# Mutating a nanobody against a Cyprinidae cystatin domain

The starting design was a 115-residue nanobody (VHH) modelled against a cystatin domain-containing protein from Cyprinidae. The target sequence may represent one domain of that protein.

Target sequence: MSHWSPVKPVTSKVENICSEMKPQVQEKANAQFDVYVPIDFISTNEHGVNYTYVVKVDVGGDKCVHAKIFEAGGGKLILQDILYPKTTNENLVPF

Starting design: EVQLVESGGGLVQTGDSLRLSCAASGSISEIYNSAWFRQAPGKQRELVARVFWDGDTNYADFAKVRFTISRDTAKQTVYLQMSSLRPEDTAVYYCAVYYPGRLYWGQGTQVTVSS

Predicted starting complex, target first:
Amino acid sequence: MSHWSPVKPVTSKVENICSEMKPQVQEKANAQFDVYVPIDFISTNEHGVNYTYVVKVDVGGDKCVHAKIFEAGGGKLILQDILYPKTTNENLVPF
Amino acid sequence: EVQLVESGGGLVQTGDSLRLSCAASGSISEIYNSAWFRQAPGKQRELVARVFWDGDTNYADFAKVRFTISRDTAKQTVYLQMSSLRPEDTAVYYCAVYYPGRLYWGQGTQVTVSS
């Protein structure tokens, strides 16, 4: 298992990545999210490429999604998995 | 233990400017990412603007030209400067701030823009 970063607040890049994946996140969650606010994340990579992000997304109602998103070296994004529902108090961990 | 106090809302006329403030209090040591949202009656809550911990900003299309988000880290306060206000800007405005592990929401401040 690669080293995972500490938890960090989302940057504009990570927010954009997570927002691009919103349709796929909603499909996996079988839900529509009127509130969809990425807040923090952890990440890992392979030799500076092939990043994987786990992003905590506040979806309102004291519920969150933890979204696992892969970014290939060419910039292609793949939603690998989600954990939903999570509570606002549950911290990000690798999964 | 974290409290957000929004202020600066009110009744104004079309074309007016208004500055909203959101002050964080309690035991928090710093604010990283912040945002303003708004919700008109019968509508979904929508993003107005977001400022990231590194200073980058992101705006909804309707806010891009007329609104400016900023923060004062020394005062732990987030601002939304609104100019050229229109009746369609009438809404309850909410601030949201990131404190590690979760997002905190204010109670909202009403902005009403008369024609």

All structures and binding outcomes described here were computed, and none is an experimental measurement. Residues are numbered sequentially along each chain, not by an antibody scheme.

The nanobody's CDR1 and CDR2 lay against a target loop and the adjoining helix. Binder Tyr32 and Trp53 rested on target Pro9, binder Asn33 hydrogen-bonded to the backbone of target Val10, and binder Phe52 covered target Val10, Thr11, Ser12 and Glu15. Nearby, binder Arg50 formed a salt bridge with that glutamate.

CDR3 lay across the target's strands, with Tyr98 against target Pro9, Ile39 and Asp40, and Leu103 against target Val37, Ile39 and Asp58. Framework residues Phe37 and Gln44 reached target Val37 and Asp34, respectively. Each variant was made from, and compared with, the best design so far, called the reference.

## 1. W53I

The CDR2 mutation W53I was favored by the calculation. Binder Trp53 had rested against target Pro9 and Thr11 and hydrogen-bonded to the backbone of Pro9 and Val10, whereas the smaller isoleucine made no persistent contact with the target. The contacts therefore did not explain the gain. W53I was carried forward in the new reference.

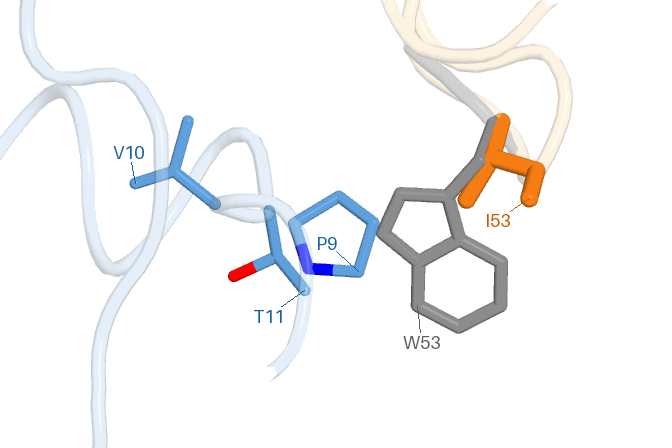
W53I, with the old side chain in gray, the new one in orange, and target Pro9, Val10 and Thr11 in blue. Throughout, dashed lines are the polar contacts of just the one model drawn; the text follows the consensus of the predictions, so the two can differ.

## 2. Y98I

The calculation disfavored Y98I, in CDR3, and the reference was retained. Binder Tyr98 had spanned target Pro9, Ile39 and Asp40 and formed a hydrogen bond with the aspartate. Isoleucine kept only the contact with Ile39. A short, nonpolar side chain probably could not replace either the reach of the ring or its hydroxyl group.

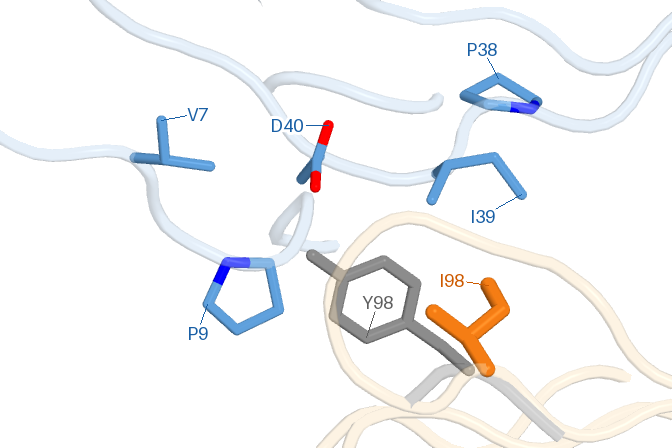
Y98I beside target Pro9, Ile39 and Asp40.

## 3. N33Y+Y98F

The double mutation N33Y+Y98F was strongly disfavored and was discarded. In the reference, binder Asn33 hydrogen-bonded to the backbone of target Val10, and binder Tyr98 to target Asp40. The variant enlarged the first residue and removed the hydroxyl from the second. It could not be placed reliably on the target, so its contacts were unknown, and this result could not divide the blame between the mutations.

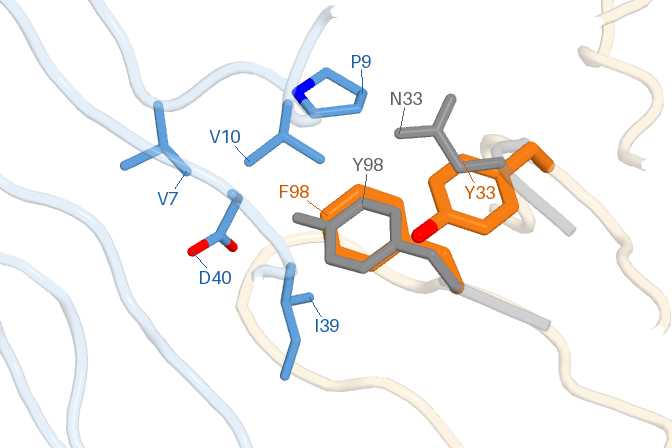
N33Y+Y98F with target Pro9, Val10, Ile39 and Asp40.

## 4. R50H

R50H, in CDR2, was neither favored nor disfavored. Binder Arg50 had a salt bridge with target Glu15 and, in this reference, a hydrogen bond to the backbone of target Pro38. Histidine lost both but still lay against Glu15 and hydrogen-bonded to it.

Elsewhere, framework Gln44 and Arg45 gained hydrogen bonds to the target backbone, binder Asn58 replaced Asp56 as the partner of target Ser12, and binder Tyr32 left target Pro9. These changes may have balanced out, and the salt bridge appeared dispensable. The reference kept Arg50.

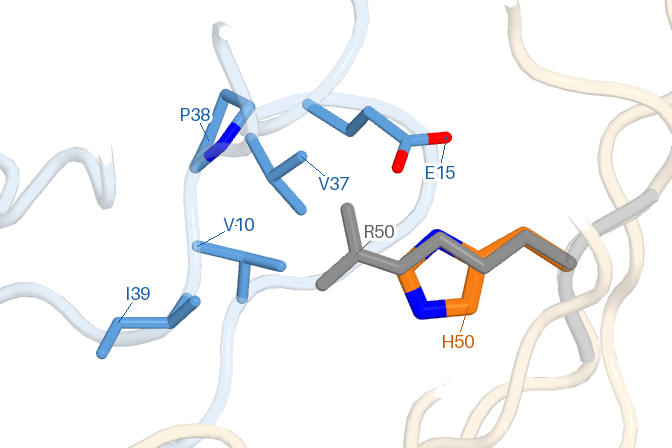
R50H near target Glu15, Val37 and Pro38.

## 5. L103I

L103I, in CDR3, was disfavored by the calculation and was not kept. Binder Leu103 had touched target Val37, Ile39 and Asp58, but isoleucine reached only Ile39. Binder Tyr98 also shifted from target Pro9 and Asp40 toward Val37, while the backbone of binder Gly101 took up a hydrogen bond to Asp40. Leucine and isoleucine are the same size, so the likely cause was shape: isoleucine branches closer to the backbone.

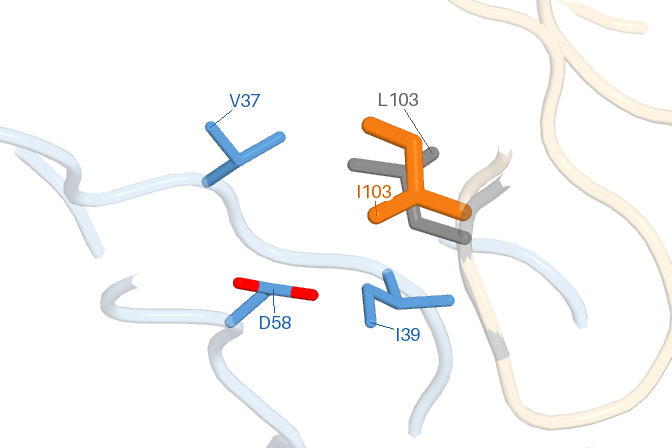
L103I against target Val37, Ile39 and Asp58.

## 6. L103V

The calculation also disfavored L103V, leaving the reference unchanged. Valine kept target Ile39 but lost Val37 and Asp58. Once again, binder Tyr98 gave up target Pro9 and its hydrogen bond to Asp40. The similar response to both β-branched residues suggested that leucine helped to seat the neighboring tyrosine as well as making contacts of its own.

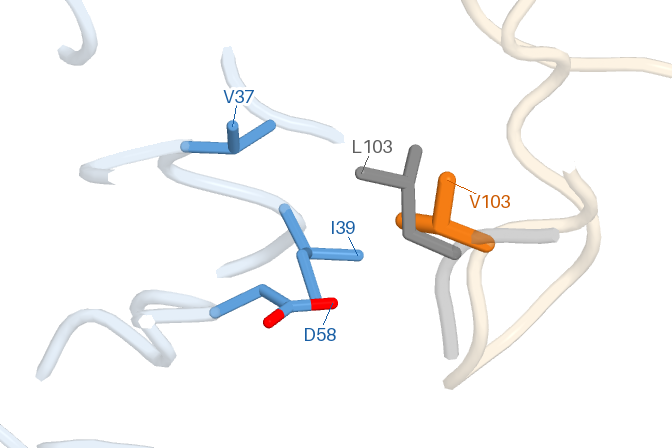
L103V against target Val37, Ile39 and Asp58.

## 7. N58R+G101W

N58R+G101W was favored by the calculation. In CDR2, binder Asn58 had hydrogen-bonded to target Glu15, and the longer arginine bonded to target Asn16 instead. In CDR3, tryptophan preserved the backbone hydrogen bond from position 101 to target Lys56 and added packing against target Val7 and Asn91. Binder Arg50 no longer lay against Glu15.

An indole ring can cover surface that glycine leaves bare, which was a plausible source of the gain, although this variant did not separate the mutations. Both entered the reference alongside W53I.

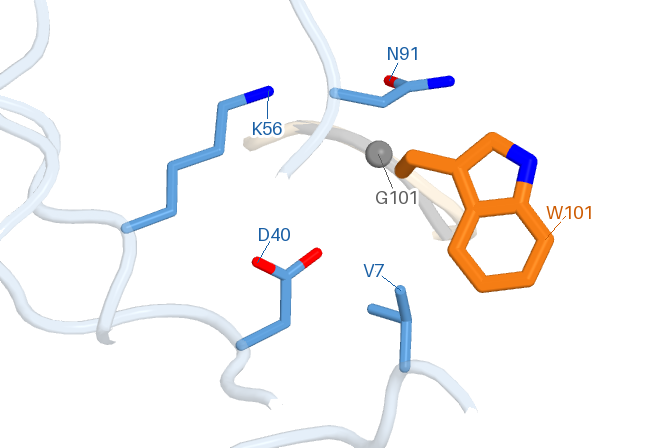
G101W with target Val7, Asp40, Lys56 and Asn91.

## 8. Y98F

On its own, Y98F was strongly disfavored, and the tyrosine was retained. Phenylalanine lacks only the hydroxyl, yet it lost the packing against target Pro9 and Asp40 along with the hydrogen bond to Asp40, keeping just Ile39. The effect spread: binder Tyr32 left target Pro9, binder Gln44 stopped packing against target Asp34, and binder Trp101 lost its backbone bond to target Lys56. The hydroxyl seemed to hold the ring in a position on which other contacts depended.

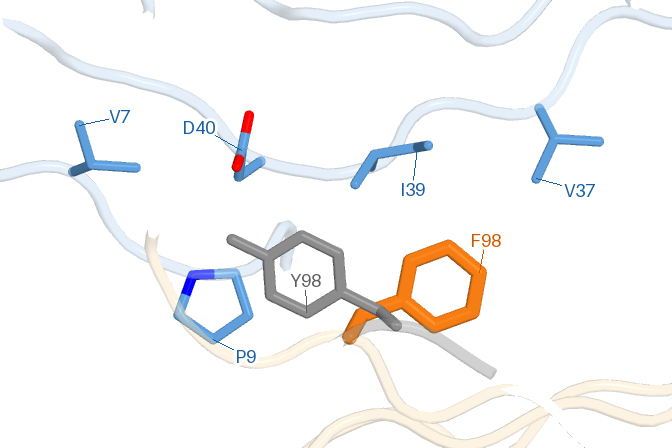
Y98F among target Pro9, Val37, Ile39 and Asp40.

## 9. R102L

The CDR3 mutation R102L was disfavored and set aside. Binder Arg102 had lain against target Thr88 and hydrogen-bonded to Asn89. Leucine only grazed these residues and target Ile39. This polar target loop probably suited a long hydrogen-bond donor better than a shorter hydrocarbon.

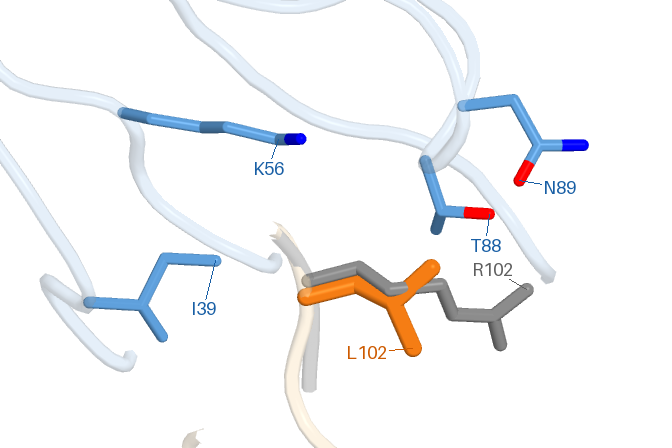
R102L beside target Ile39, Thr88 and Asn89.

## 10. R50A+Y98D

The calculation strongly disfavored R50A+Y98D, and neither mutation was kept. Binder Arg50 had bonded to the backbone of target Pro38, and binder Tyr98 had bridged target Pro9, Ile39 and Asp40. No dependable arrangement of the new complex emerged. Shortening both side chains and bringing a negative charge near Asp40 could each have been costly, but their effects were not separable.

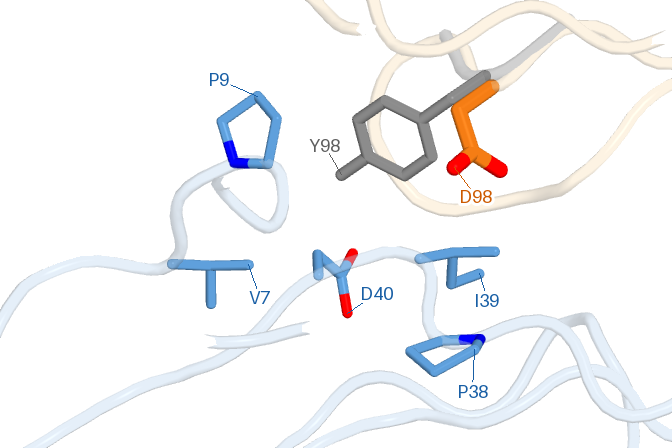
Y98D, with the variant laid onto the earlier design's pose, near target Pro9, Ile39 and Asp40.

## 11. Y98R+W101K

Y98R+W101K was strongly disfavored, so the reference stood. Binder Arg98 still touched target Pro9 and Ile39 and formed a salt bridge with Asp40. Binder Lys101 kept the backbone bond to target Lys56 but lost the tryptophan's packing against Val7 and Asn91, and binder Arg102 came away from target Thr88. The new charge pair was evidently not enough to offset the other changes, though neither mutation could be singled out.

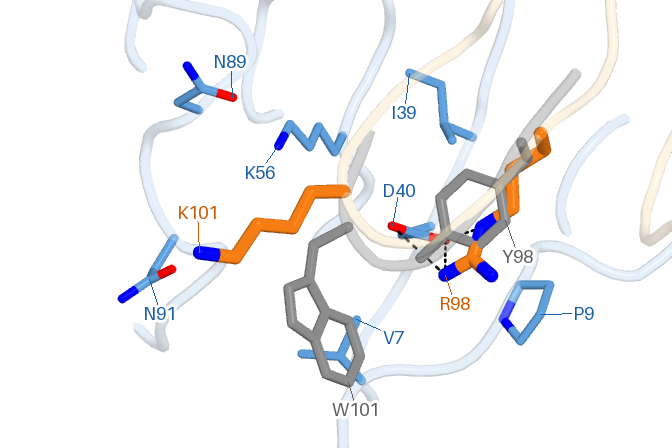
Y98R+W101K with target Val7, Pro9, Ile39, Asp40, Lys56 and Asn91.

## 12. Y98H

Y98H was disfavored by the calculation and was not adopted. Histidine reproduced the tyrosine's contacts with target Pro9, Ile39 and Asp40, including the hydrogen bond, and binder Arg50 regained its packing against target Glu15. The contacts alone did not account for the result. The smaller, more polar ring may have met the same partners less well.

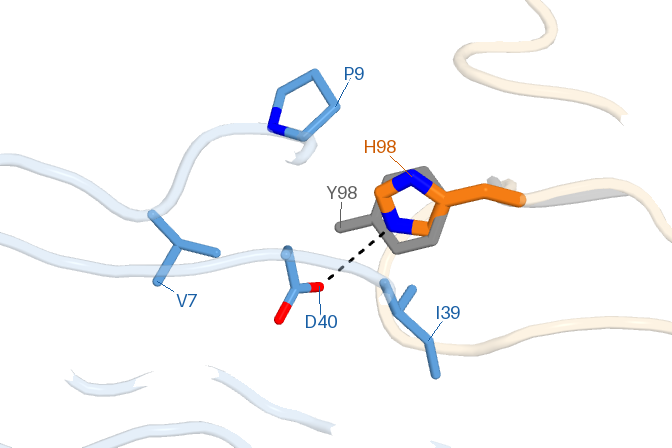
Y98H beside target Val7, Pro9, Ile39 and Asp40.

## 13. W101G

The reversion W101G was strongly disfavored. Glycine maintained the backbone bond to target Lys56, but the packing against target Val7 and Asn91 disappeared with the ring. Because binder Arg58 remained, this variant isolated position 101 and showed that the tryptophan made a large predicted contribution in this background. Trp101 stayed in the reference.

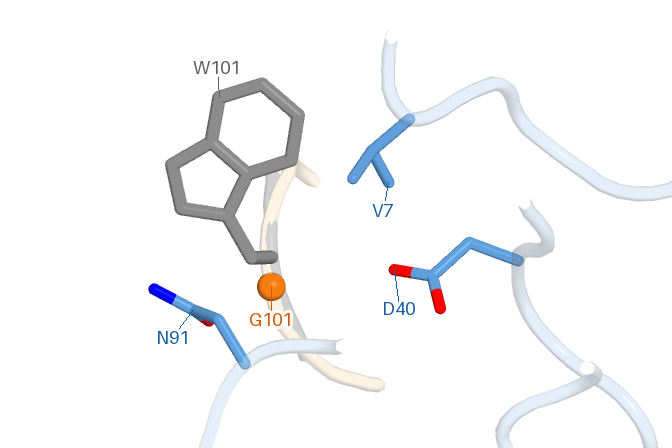
W101G near target Val7, Asp40 and Asn91.

## 14. L103W

The calculation strongly disfavored L103W, and leucine was retained. Tryptophan still lay against target Val37 and Ile39 but lost Asp58, while binder Arg102 lost its packing against target Thr88. These modest changes hardly explained so large a penalty. The bulky ring may have fitted poorly in a space suited to leucine.

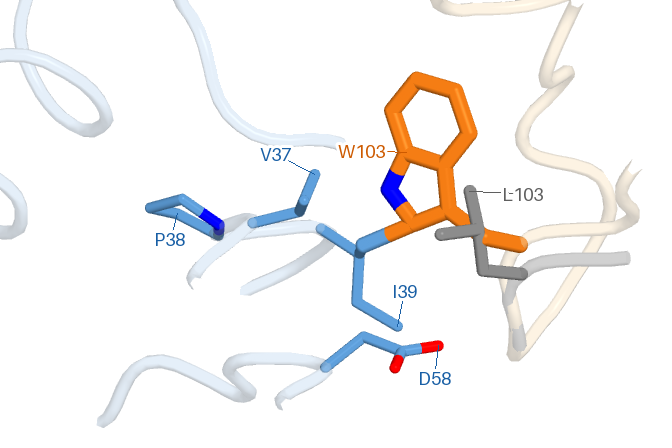
L103W against target Val37, Pro38, Ile39 and Asp58.

## 15. L103R

L103R was likewise strongly disfavored and was discarded. Arginine formed salt bridges with target Asp58 and Asp62 but abandoned the leucine's nonpolar partners, Val37 and Ile39. Binder Tyr98 also moved from target Pro9 and Asp40 to Val37 and Asp58. Surface salt bridges compete with water, and here they apparently did not repay the lost hydrophobic packing and the displaced tyrosine.

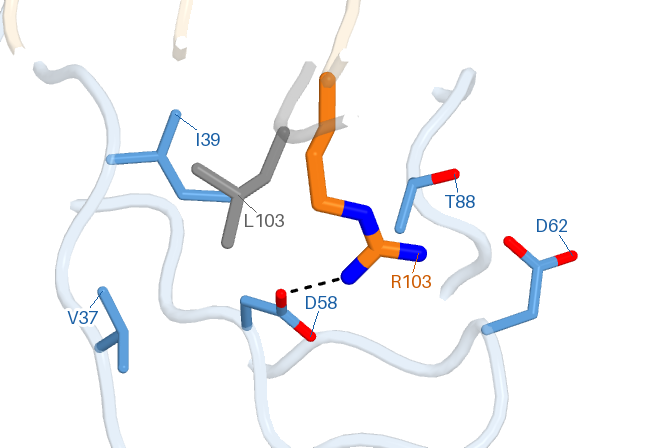
L103R with target Val37, Ile39, Asp58 and Asp62.

## 16. N33W

In CDR1, N33W was strongly disfavored by the calculation. Binder Asn33 had hydrogen-bonded to the backbone of target Val10. Tryptophan instead pressed against Val10 and Ile39 and bonded to the Ile39 backbone. Meanwhile, binder Trp101 lost target Lys56 and Asn91, and the packing of binder Gln44 shifted from target Asp34 to Val35. Making room for the large ring probably disturbed the wider interface. Asn33 was kept.

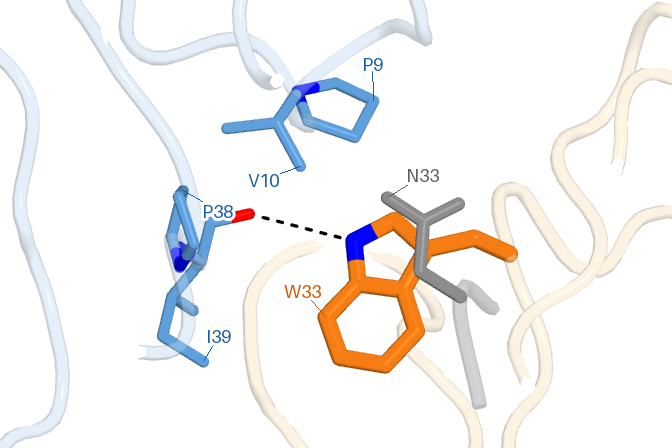
N33W among target Pro9, Val10, Pro38 and Ile39.

## 17. R50W

The calculation favored R50W. Binder Arg50 had by now retained only its bond to the backbone of target Pro38. Tryptophan hydrogen-bonded to target Glu15 and lay against both Glu15 and Val37. In the framework, Gln44 gained hydrogen bonds to target Lys22 and the backbone of Phe33, and binder Arg45 paired backbone to backbone with target Asp34. In exchange, binder Tyr32, Asp56 and Leu103 lost their respective contacts with target Pro9, Ser12 and Asp58.

Histidine had produced similar Glu15 and framework contacts in an earlier reference without a net gain. The larger ring's reach to target Val37 was therefore a plausible advantage. R50W was carried forward.

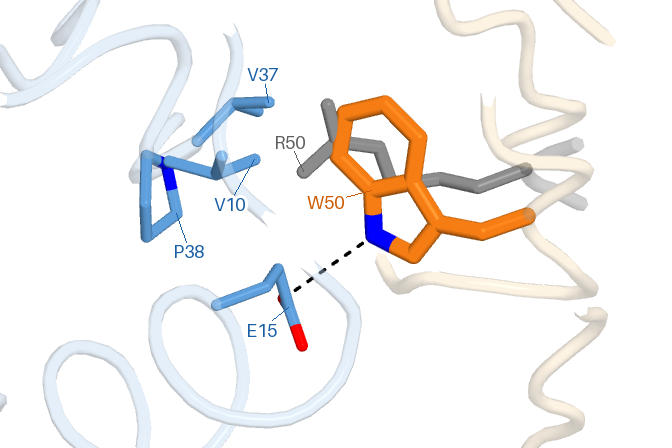
R50W near target Val10, Glu15, Val37 and Pro38.

## 18. F52L

F52L, in CDR2, was strongly disfavored and was not kept. Binder Phe52 had covered target Val10, Thr11, Ser12 and Glu15, whereas leucine reached only Ser12 and Glu15. Binder Ile53 and Asp54 picked up nearby contacts, but the framework hydrogen bonds gained with R50W disappeared. The broad aromatic face seemed to help set how the whole nanobody lay on the target.

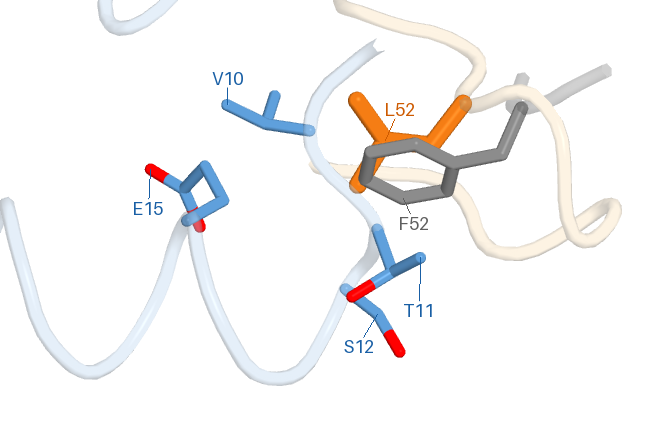
F52L against target Val10, Thr11, Ser12 and Glu15.

## 19. N33R

The calculation strongly disfavored N33R, and the reference was unchanged. The mutation replaced the asparagine that bonded to the backbone of target Val10, and the resulting complex was too uncertain for contacts to be assigned. Together with the tryptophan and tyrosine variants, it suggested that large side chains were poorly tolerated at binder position 33.

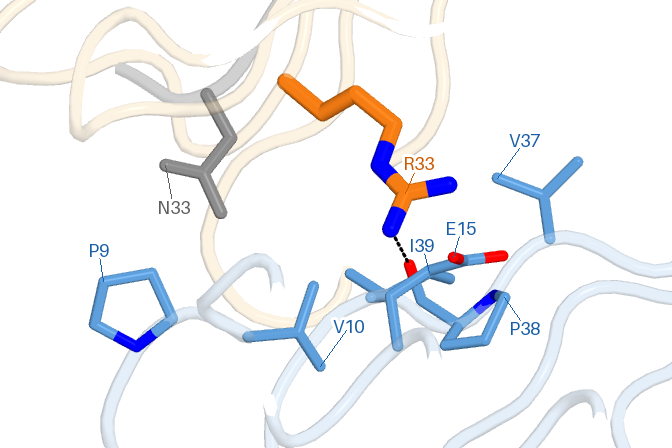
N33R with target Pro9, Val10, Glu15 and Ile39.

## The resulting design and what the predictions favored

The best design carried R50W+W53I+N58R+G101W. It was strongly favored over the starting nanobody, and its interface was predicted with confidence.

Final design: EVQLVESGGGLVQTGDSLRLSCAASGSISEIYNSAWFRQAPGKQRELVAWVFIDGDTRYADFAKVRFTISRDTAKQTVYLQMSSLRPEDTAVYYCAVYYPWRLYWGQGTQVTVSS

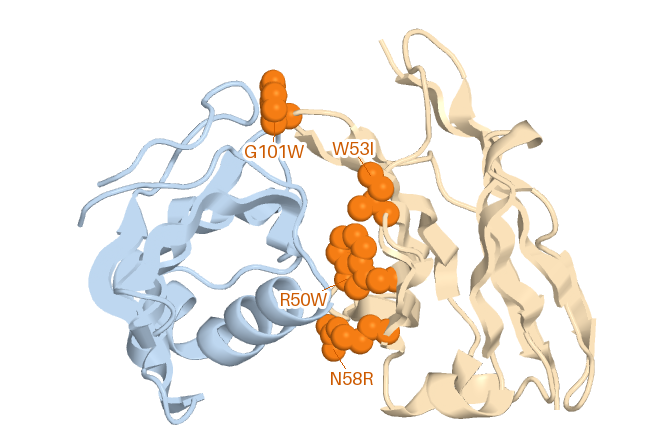
The whole final complex, with the target in pale blue, the binder in pale orange, and the side chains changed by R50W+W53I+N58R+G101W as orange spheres.

Along the target's strands, the predictions favored tyrosine at binder position 98, combining a ring over target Pro9 and Ile39 with a hydrogen bond to Asp40. They favored leucine at position 103 to cover target Val37 and Ile39, with framework Phe37 and Trp105 also resting on Val37. Toward the target's loops, they preferred a large aromatic residue at binder position 101, against target Val7 and Asn91, and arginine over leucine at position 102.

Around the start of the target's helix, the preferred binder residues were a compact, hydrogen-bonding Asn33 and the aromatic Trp50 and Phe52. Binder Ile53 was preferred to tryptophan without an evident structural reason. Binder Arg58 ended with a salt bridge to target Glu15 and a hydrogen bond to Asn16, but its own contribution was never isolated.

The changes to avoid, according to the predictions, were large residues at binder position 33, loss of the rings at 52 and 101, and β-branched, bulky or charged residues at 103. No tested replacement of binder Tyr98 was favored, even the removal of its hydroxyl alone. Variants that gained salt bridges to the target's aspartates while giving up nonpolar packing were strongly disfavored.